Side-chain swaps in an antibody Fv against a Muribaculum intestinale acyltransferase

The target is an acyltransferase from Muribaculum intestinale, possibly a single domain of it.

Target sequence: MYKKYLFMKYAECGENLSIGQGANISIEKESSIKIGNNCDILGMLIAKCGSKITIGNYTTIRGNSVIGSAEGITIGNHVIISNNVHIYDNNNHPTPPMND

Starting Fv, numbered sequentially along each chain: VH: DVQLQESGPSLVKPSQTLSLTCSVTGDLSTSNIQSWIRKFPGNRLEYMGFVLNDGDTSYNPSLKSRISITRDTSKNQYYLDLNSVTTEDTATYYCANKPLEYWGQGTLVTVSA VL: DIVLTQSPATLSVTPGNSVSLSCRASQSVSDDLHWYQQKSHESPRLLIKYADTLESGIPSRFSGSGSGTDFTLSINSVETEDFGMYFCQQDNTLQYTFGGGTKLEIK

A model of the two together, with the target as the first chain:
């Protein structure tokens, strides 16, 4: 409930969203995250520097994975991102990986 | 844009249940959280609770034994039930979403014998 | 719960002058502090979200600052349509709370 509340407070969310216990979300000012319908999020989403993360419908981000953006990331429909995947774009503000 | 309108009785007797409806129109694509707030005489605002777009709720602890917030997605309507009211529940009641970005016009409910 | 204390309770100002309204939280709310305006017979209107971010459609004479426990709403060159009540609100916890309000009135 608390994790799902956070996602719904900070991001644009479609219907039938499933948020796992280890999931997390971080959005800097002027950044945005949009998640489509029927998504399953068990990882971390981070939007910085005015970037946009867009996740399409029927998409799963499995556990211990991180999607971190400073310029913009789009993930399509029907995508499965496996466990322990760290995706970062190039950005205007050098950032280390979120975890080791 | 989103428009919200509260409706329900303006007078409720002590010990009864206060029941209000929030009707929502317009662009609902980003409206994940629906809220109820009340304003007492003297301009004190109290957040009552919310319902998420999947039906999960969170209530103000001071009200949680008496409050129920529900939804009917087919009608884009949200409901507030407050049980066992007293004269201290007299207030203007607002619904809001996102969760407090857009507000209805408010409806005054007086609790009186 | 988190208590928000607004001061002053009433602020009298001549149009054209600038004012600052204070909101102090009983514990840190980070940047989760928002400002609302409510004029007579109207519903609350969001002005500033997350301490310093101006809501779309709100005049640029409004601005916000602060973090943690001390927050300020500033109105540069007050206009006659600005008179009314101003509330701060925190959502750092699920138990959202509002300040007691500041009444902005014509001097």
């Amino acid at each position: 409930m608390y994790k799902k509340y956070l996602f719904m407070k900070y991001a644009e969310c479609g219907e039938n969203l499933s948020i796992g216990q280890g999931a997390n979300i971080s959005i800097e000012k002027e950044s945005s995250i949009k998640i489509g319908n029927n998504c399953d999020i068990l990882g971390m989403l981070i939007a910085k520097c005015g970037s946009k993360i867009t996740i399409g419908n029927y998409t799963t981000i499995r556990g211990n994975s991180v999607i971190g953006s400073a310029e913009g990331i789009t993930i399509g429909n029907h995508v499965i991102i496996s466990n322990n995947v760290h995706i970062y774009d190039n950005n205007n503000h050098p950032t280390p990986p979120m975890n080791d | 844009d989103v428009q919200l309108q509260e409706s329900g009785p303006s007078l409720v007797k002590p010990s009864q249940t206060l029941s209000l409806t929030c009707s929502v129109t317009g662009d609902l694509s980003t409206s994940n959280i629906q809220s109820w707030i009340r304003k007492f005489p003297g301009n004190r605002l109290e957040y009552m609770g919310f319902v998420l777009n999947d039906g999960d709720t969170s209530y103000n602890p001071s009200l949680k034994s008496r409050i129920s917030i529900t939804r009917d997605t087919s009608k884009n309507q949200y409901y507030l039930d407050l049980n066992s009211v007293t004269t201290e529940d007299t207030a203007t009641y607002y619904c809001a979403n996102k969760p407090l970005e857009y507000w209805g016009q408010g409806t005054l409910v007086t609790v009186s014998a | 719960d988190i208590v928000l204390t607004q001061s002053p309770a009433t602020l009298s100002v001549t149009p054209g002058n600038s004012v600052s309204l204070s909101c102090r939280a009983s514990q840190s709310v980070s940047d989760d502090l928002h400002w609302y305006q409510q004029k007579s017979h109207e519903s609350p209107r969001l002005l500033i979200k997350y301490a310093d971010t101006l809501e779309s459609g709100i005049p640029s004479r409004f601005s916000g600052s602060g973090s943690g426990t001390d927050f300020t709403l500033s109105i540069n060159s007050v206009e006659t349509e600005d008179f009314g009540m101003y509330f701060c609100q925190q959502d750092n916890t699920l138990q959202y709370t509002f300040g007691g309000g500041t009444k902005l009135e014509i001097k």

None of these binders was made or assayed, so every structure and binding effect is a prediction.

The first mutant was VH D54Y, in CDR-H2, where the aspartate formed a salt bridge with target K4. The swap was predicted to be harmful, and no reliable pose emerged. Tyrosine cannot offer the lysine a negative charge, which probably contributed.

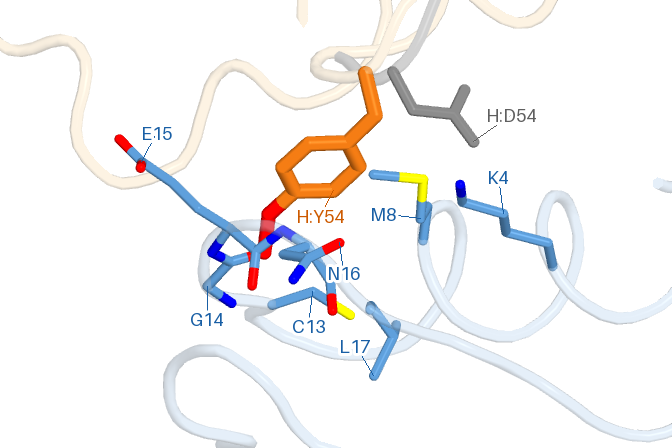
VH D54Y near target K4, M8 and C13 to L17, with the old side chain gray, the new one orange and target residues blue. Dashes in these pictures mark polar contacts in a single prediction; a bond that most other predictions lack is treated as absent in the text.

Next came VH N53Y + VL Y96I. VH N53 lay against target M8, while VL Y96, in CDR-L3, packed and hydrogen-bonded with target Y5. Predicted affinity rose, and the pair entered the parent sequence, the best design so far. VH Y53 reached target E15 with packing and a hydrogen bond, and VL I96 still rested on Y5. The tyrosine's longer reach may have helped, though neither swap was tried alone.

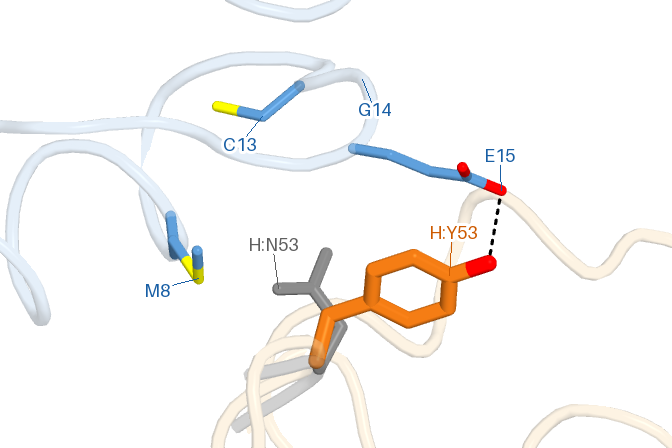
VH N53Y with target M8, C13, G14 and E15.

VH I33V + VH D54R + VL L94K altered the residue covering target Y5, M8 and K9, the partner of target K4, and a leucine touching target M1, Y2 and Y5. The mutant was computed to be strongly unfavorable, with no dependable pose. Shrinking one nonpolar contact, charging another and facing a lysine with arginine could each have contributed.

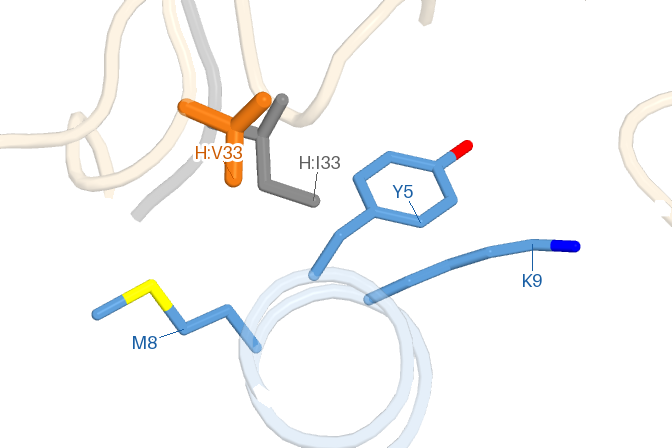
VH I33V with target Y5, M8 and K9.

VH N32Y replaced a CDR-H1 asparagine that leaned on target M8. Predicted affinity fell sharply. The complex could not be modelled with confidence, so no contacts were available to explain the drop.

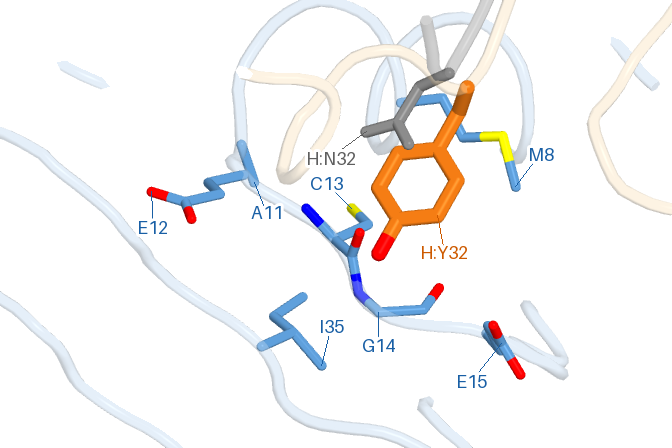
VH N32Y laid onto the parent's pose, near target M8 and A11 to E15.

VH Y53G + VH D54R + VL I96Y changed the residues meeting target E15, K4 and Y5, respectively. This set was predicted to diminish binding greatly and gave no trustworthy pose. It removed both recently adopted side chains and again put a positive charge at the position facing K4, so the blame could not be divided.

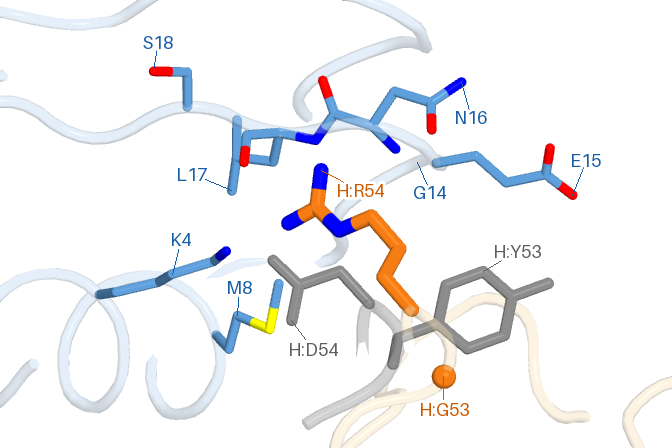
VH D54R and VH Y53G laid onto the parent's pose, near target K4, M8 and G14 to S18.

VH L52M exchanged a CDR-H2 leucine that packed against target K4 and M8. The swap was predicted to be harmless but brought no gain, and leucine stayed. Methionine touched K4 and Y5 instead, suggesting that either nonpolar side chain could cover this face of the target helix.

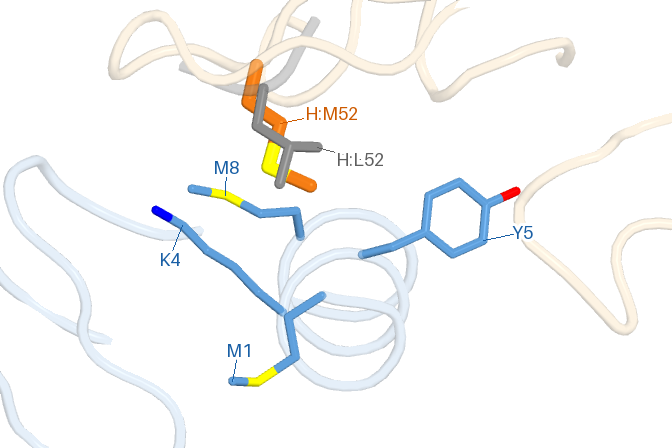
VH L52M with target M1, K4, Y5 and M8.

In VH S31Q + VL D32N + VL N92L, the serine had no lasting target contact, the aspartate grazed target Y2 and Y10, and the asparagine's backbone hydrogen-bonded to Y2. The trio was predicted to boost binding and joined the parent sequence. VH Q31 formed a backbone-to-backbone hydrogen bond with target C13 and packed on E15. VL N32 hydrogen-bonded to target K9 and Y10, while VL L92 only brushed Y2 and K9. The added polar contacts on both chains plausibly account for the gain, but no single swap can be credited.

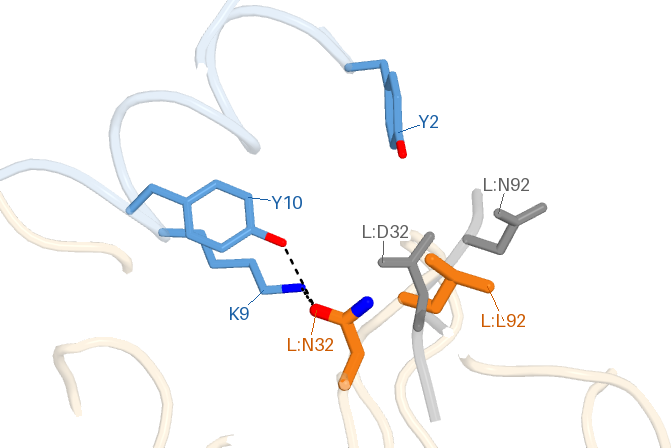
VL D32N and VL N92L with target Y2, K9 and Y10.

VL T93Y + VL L94Y changed two CDR-L3 neighbors, a threonine skimming target Y5 and the leucine spanning target M1, Y2 and Y5. The pair was computed to be unfavorable. VL Y94 packed only against Y2, which VL Y93 scarcely reached. The larger rings apparently fitted this end of the helix less well.

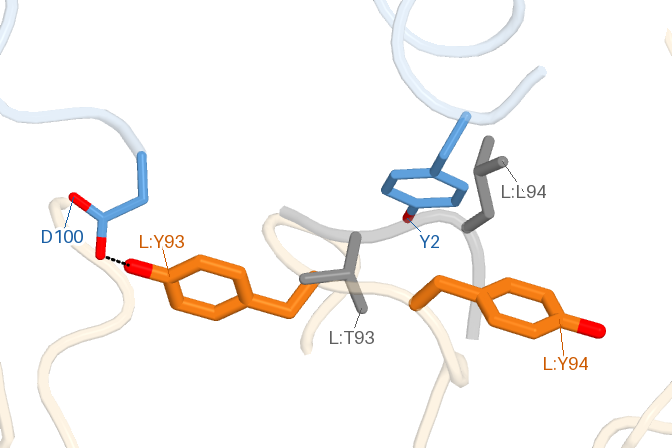
VL L94Y and VL T93Y with target Y2 and D100, the parent laid onto the mutant's pose.

The next mutant was VH Y53Q + VL N32F + VL D52Y. By now VH Y53 packed on target K4 and M8 and hydrogen-bonded to the L17 backbone. VL N32 bonded to target K9 and Y10, and VL D52 formed a salt bridge with target K29. Predicted affinity held level, and the parent was kept. VH Q53 retained M8 and bonded to the target G14 backbone, VL F32 made only glancing contacts, and VL Y52 made no steady ones. New packing of VH P99 against target Y5 and K9 may have offset the losses.

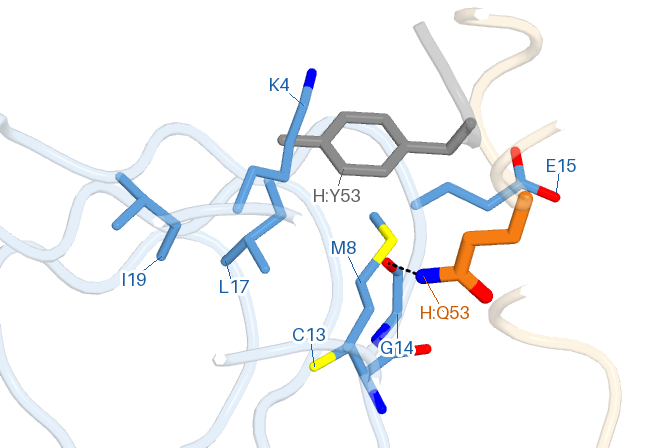
VH Y53Q with target K4, M8, C13 to E15, L17 and I19.

VH D54G + VL D52P replaced the aspartates paired with target K4 and K29. This combination was predicted to be harmful. Neither new residue held onto the target, and VL N32 lost its hydrogen bonds. Since the previous mutant had tolerated losing the K29 bridge, K4 was the likelier cost, although glycine and proline could also have disturbed their loops.

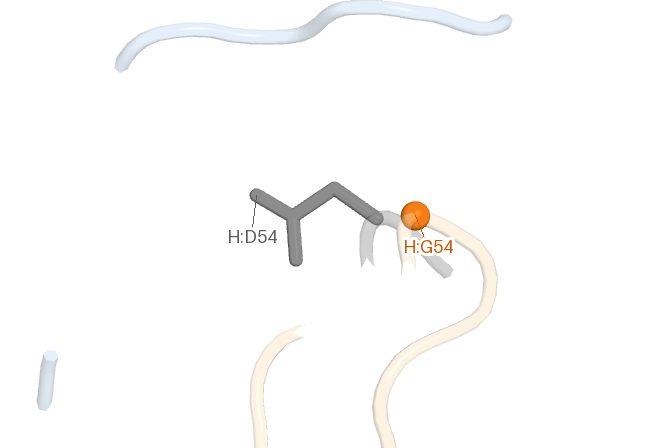
VH D54G, with the parent laid onto the mutant's pose and no target residue close enough to draw.

VL L94G removed the side chain lying across target M1, Y2 and Y5. With this single swap, predicted affinity fell. Glycine made only faint contact with Y2, and some contacts elsewhere shifted. Together with the tyrosine mutant, this suggested that a medium-sized nonpolar side chain suits the position.

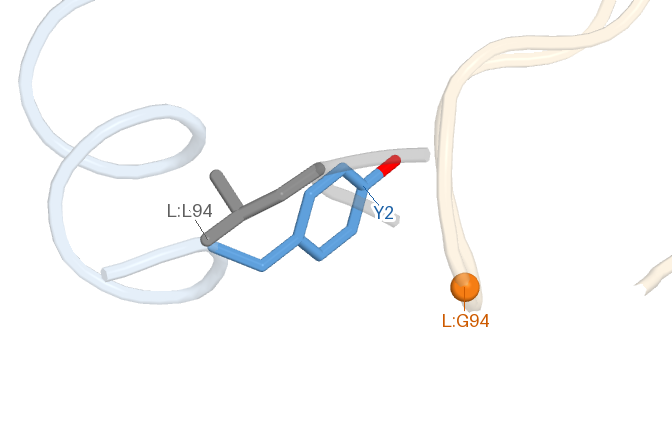
VL L94G with target Y2, the parent laid onto the mutant's pose.

VH N32Y was then applied to the current parent, in which the asparagine only grazed target M8. This time it was predicted to be helpful, and it was carried forward. The tyrosine also just grazed M8, so the contacts did not explain the gain. Its two backgrounds differed only by VH S31Q + VL D32N + VL N92L, a reminder that a swap's predicted effect can reverse with context.

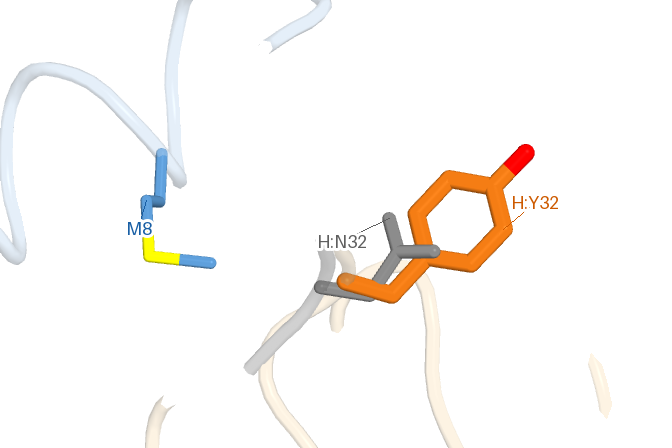
VH N32Y with target M8.

VH T30G + VH P99Q changed a CDR-H1 threonine that packed and hydrogen-bonded with target E12, and a CDR-H3 proline then lacking steady contact. The pair was computed to be highly unfavorable. VH Q99 bonded to the target K9 backbone, but VH G30 let go of E12, and VH Q31 lost its hold on target C13 to E15. Release of this target loop may have contributed.

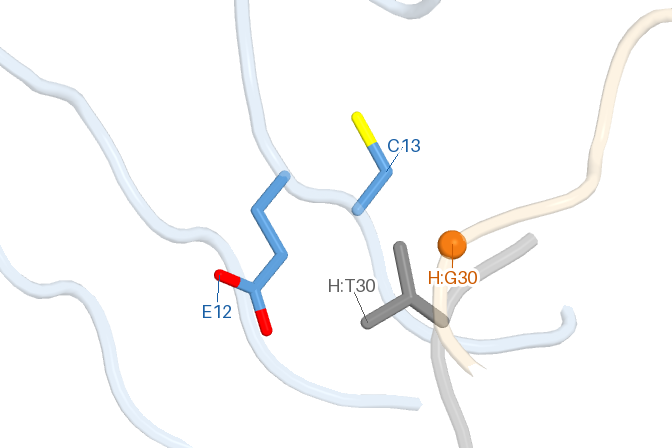
VH T30G with target E12 and C13.

VH T30G + VH P99Q + VL E55M repeated those swaps and also replaced a glutamate with no regular target contact. Predicted affinity again fell steeply. VH G30 only brushed target C13 and G14, neither VH Q99 nor VL M55 engaged the target, and VH I33 and VL Y50 stopped packing on target K9. Poorer coverage of that lysine may have added to the loss at E12.

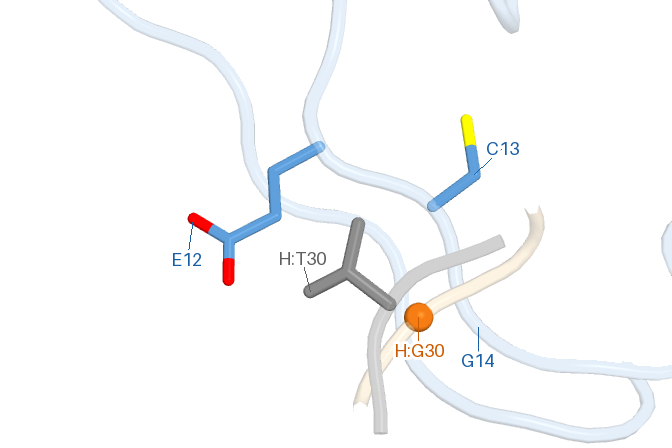
VH T30G with target E12, C13 and G14.

VH E101K reversed the charge of a CDR-H3 residue that made no consistent target contact. It was predicted to be harmless, without any benefit, and was not kept. The lysine also stayed clear of the target, which probably explains the tolerance.

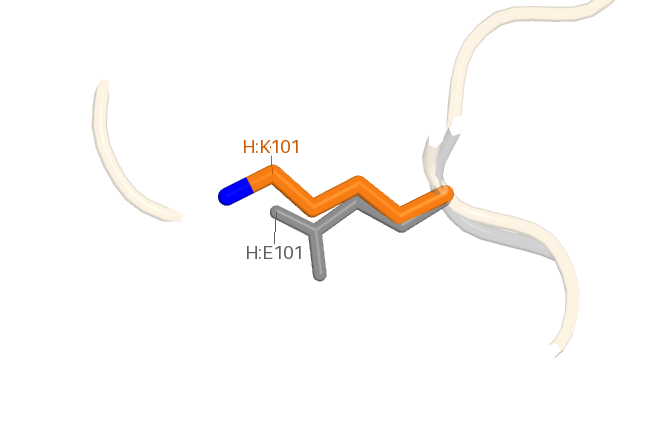
VH E101K, with no target residue close enough to draw.

VH T30G + VH P99Q + VH E101K combined that charge reversal with the swaps at the threonine holding target E12 and the unengaged proline. Predicted binding was about unchanged, so the parent stood. The E12 contact vanished again, but VH Q99 packed on target K9 and bonded to the M8 and K9 backbones, perhaps compensating. VH K101 still made no steady contact, so its apparent rescue of the other two swaps went unexplained.

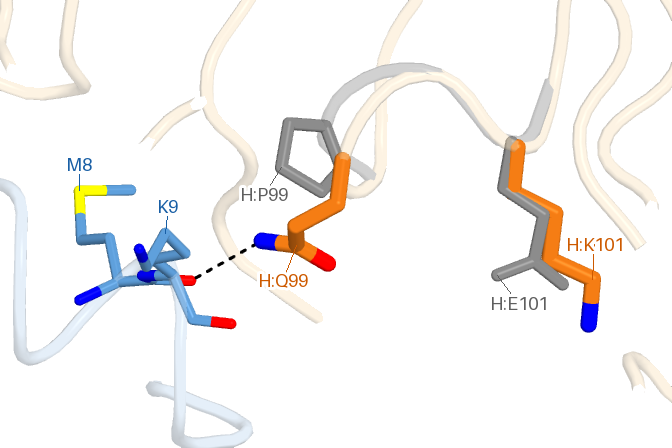
VH P99Q and VH E101K with target M8 and K9.

The best design overall carried VH S31Q + VH N32Y + VH N53Y + VL D32N + VL N92L + VL Y96I. It was predicted to bind far better than the starting Fv, with moderate confidence in the modelled interface.

Final sequence: VH: DVQLQESGPSLVKPSQTLSLTCSVTGDLSTQYIQSWIRKFPGNRLEYMGFVLYDGDTSYNPSLKSRISITRDTSKNQYYLDLNSVTTEDTATYYCANKPLEYWGQGTLVTVSA VL: DIVLTQSPATLSVTPGNSVSLSCRASQSVSDNLHWYQQKSHESPRLLIKYADTLESGIPSRFSGSGSGTDFTLSINSVETEDFGMYFCQQDLTLQITFGGGTKLEIK

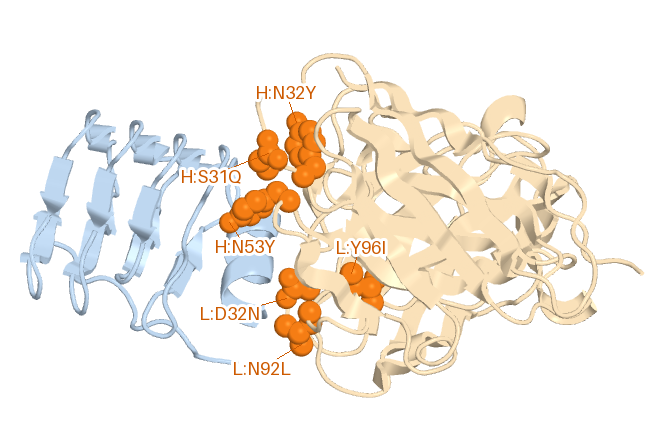
The final complex, with the target pale blue, the binder pale orange and side chains that differ from the start as orange spheres.

For this target, the predictions favor covering the helix residues Y2, Y5, M8 and K9 with nonpolar side chains at VH I33, F50 and L52 and VL L94 and I96, with VL Y50 against target K9 and Y10. They favor acids facing the target's lysines: VH D54 and D56 at K4, VL D91 at K9 and, less critically, VL D31 and D52 at K29. Hydrogen bonds from VH T30, Q31 and Y53 hold the target loop from E12 to L17, and VL N32 adds others to K9 and Y10, though some of these proved replaceable. Tyrosine at VH 32 was favored only in the later background.

The predictions argue against giving up the acid at VH 54, since every mutant that did so fared worse, and against removing, enlarging or charging the leucine at VL 94, although only removal was tried alone. They also disfavor VH T30G + VH P99Q, which was tolerated only alongside VH E101K.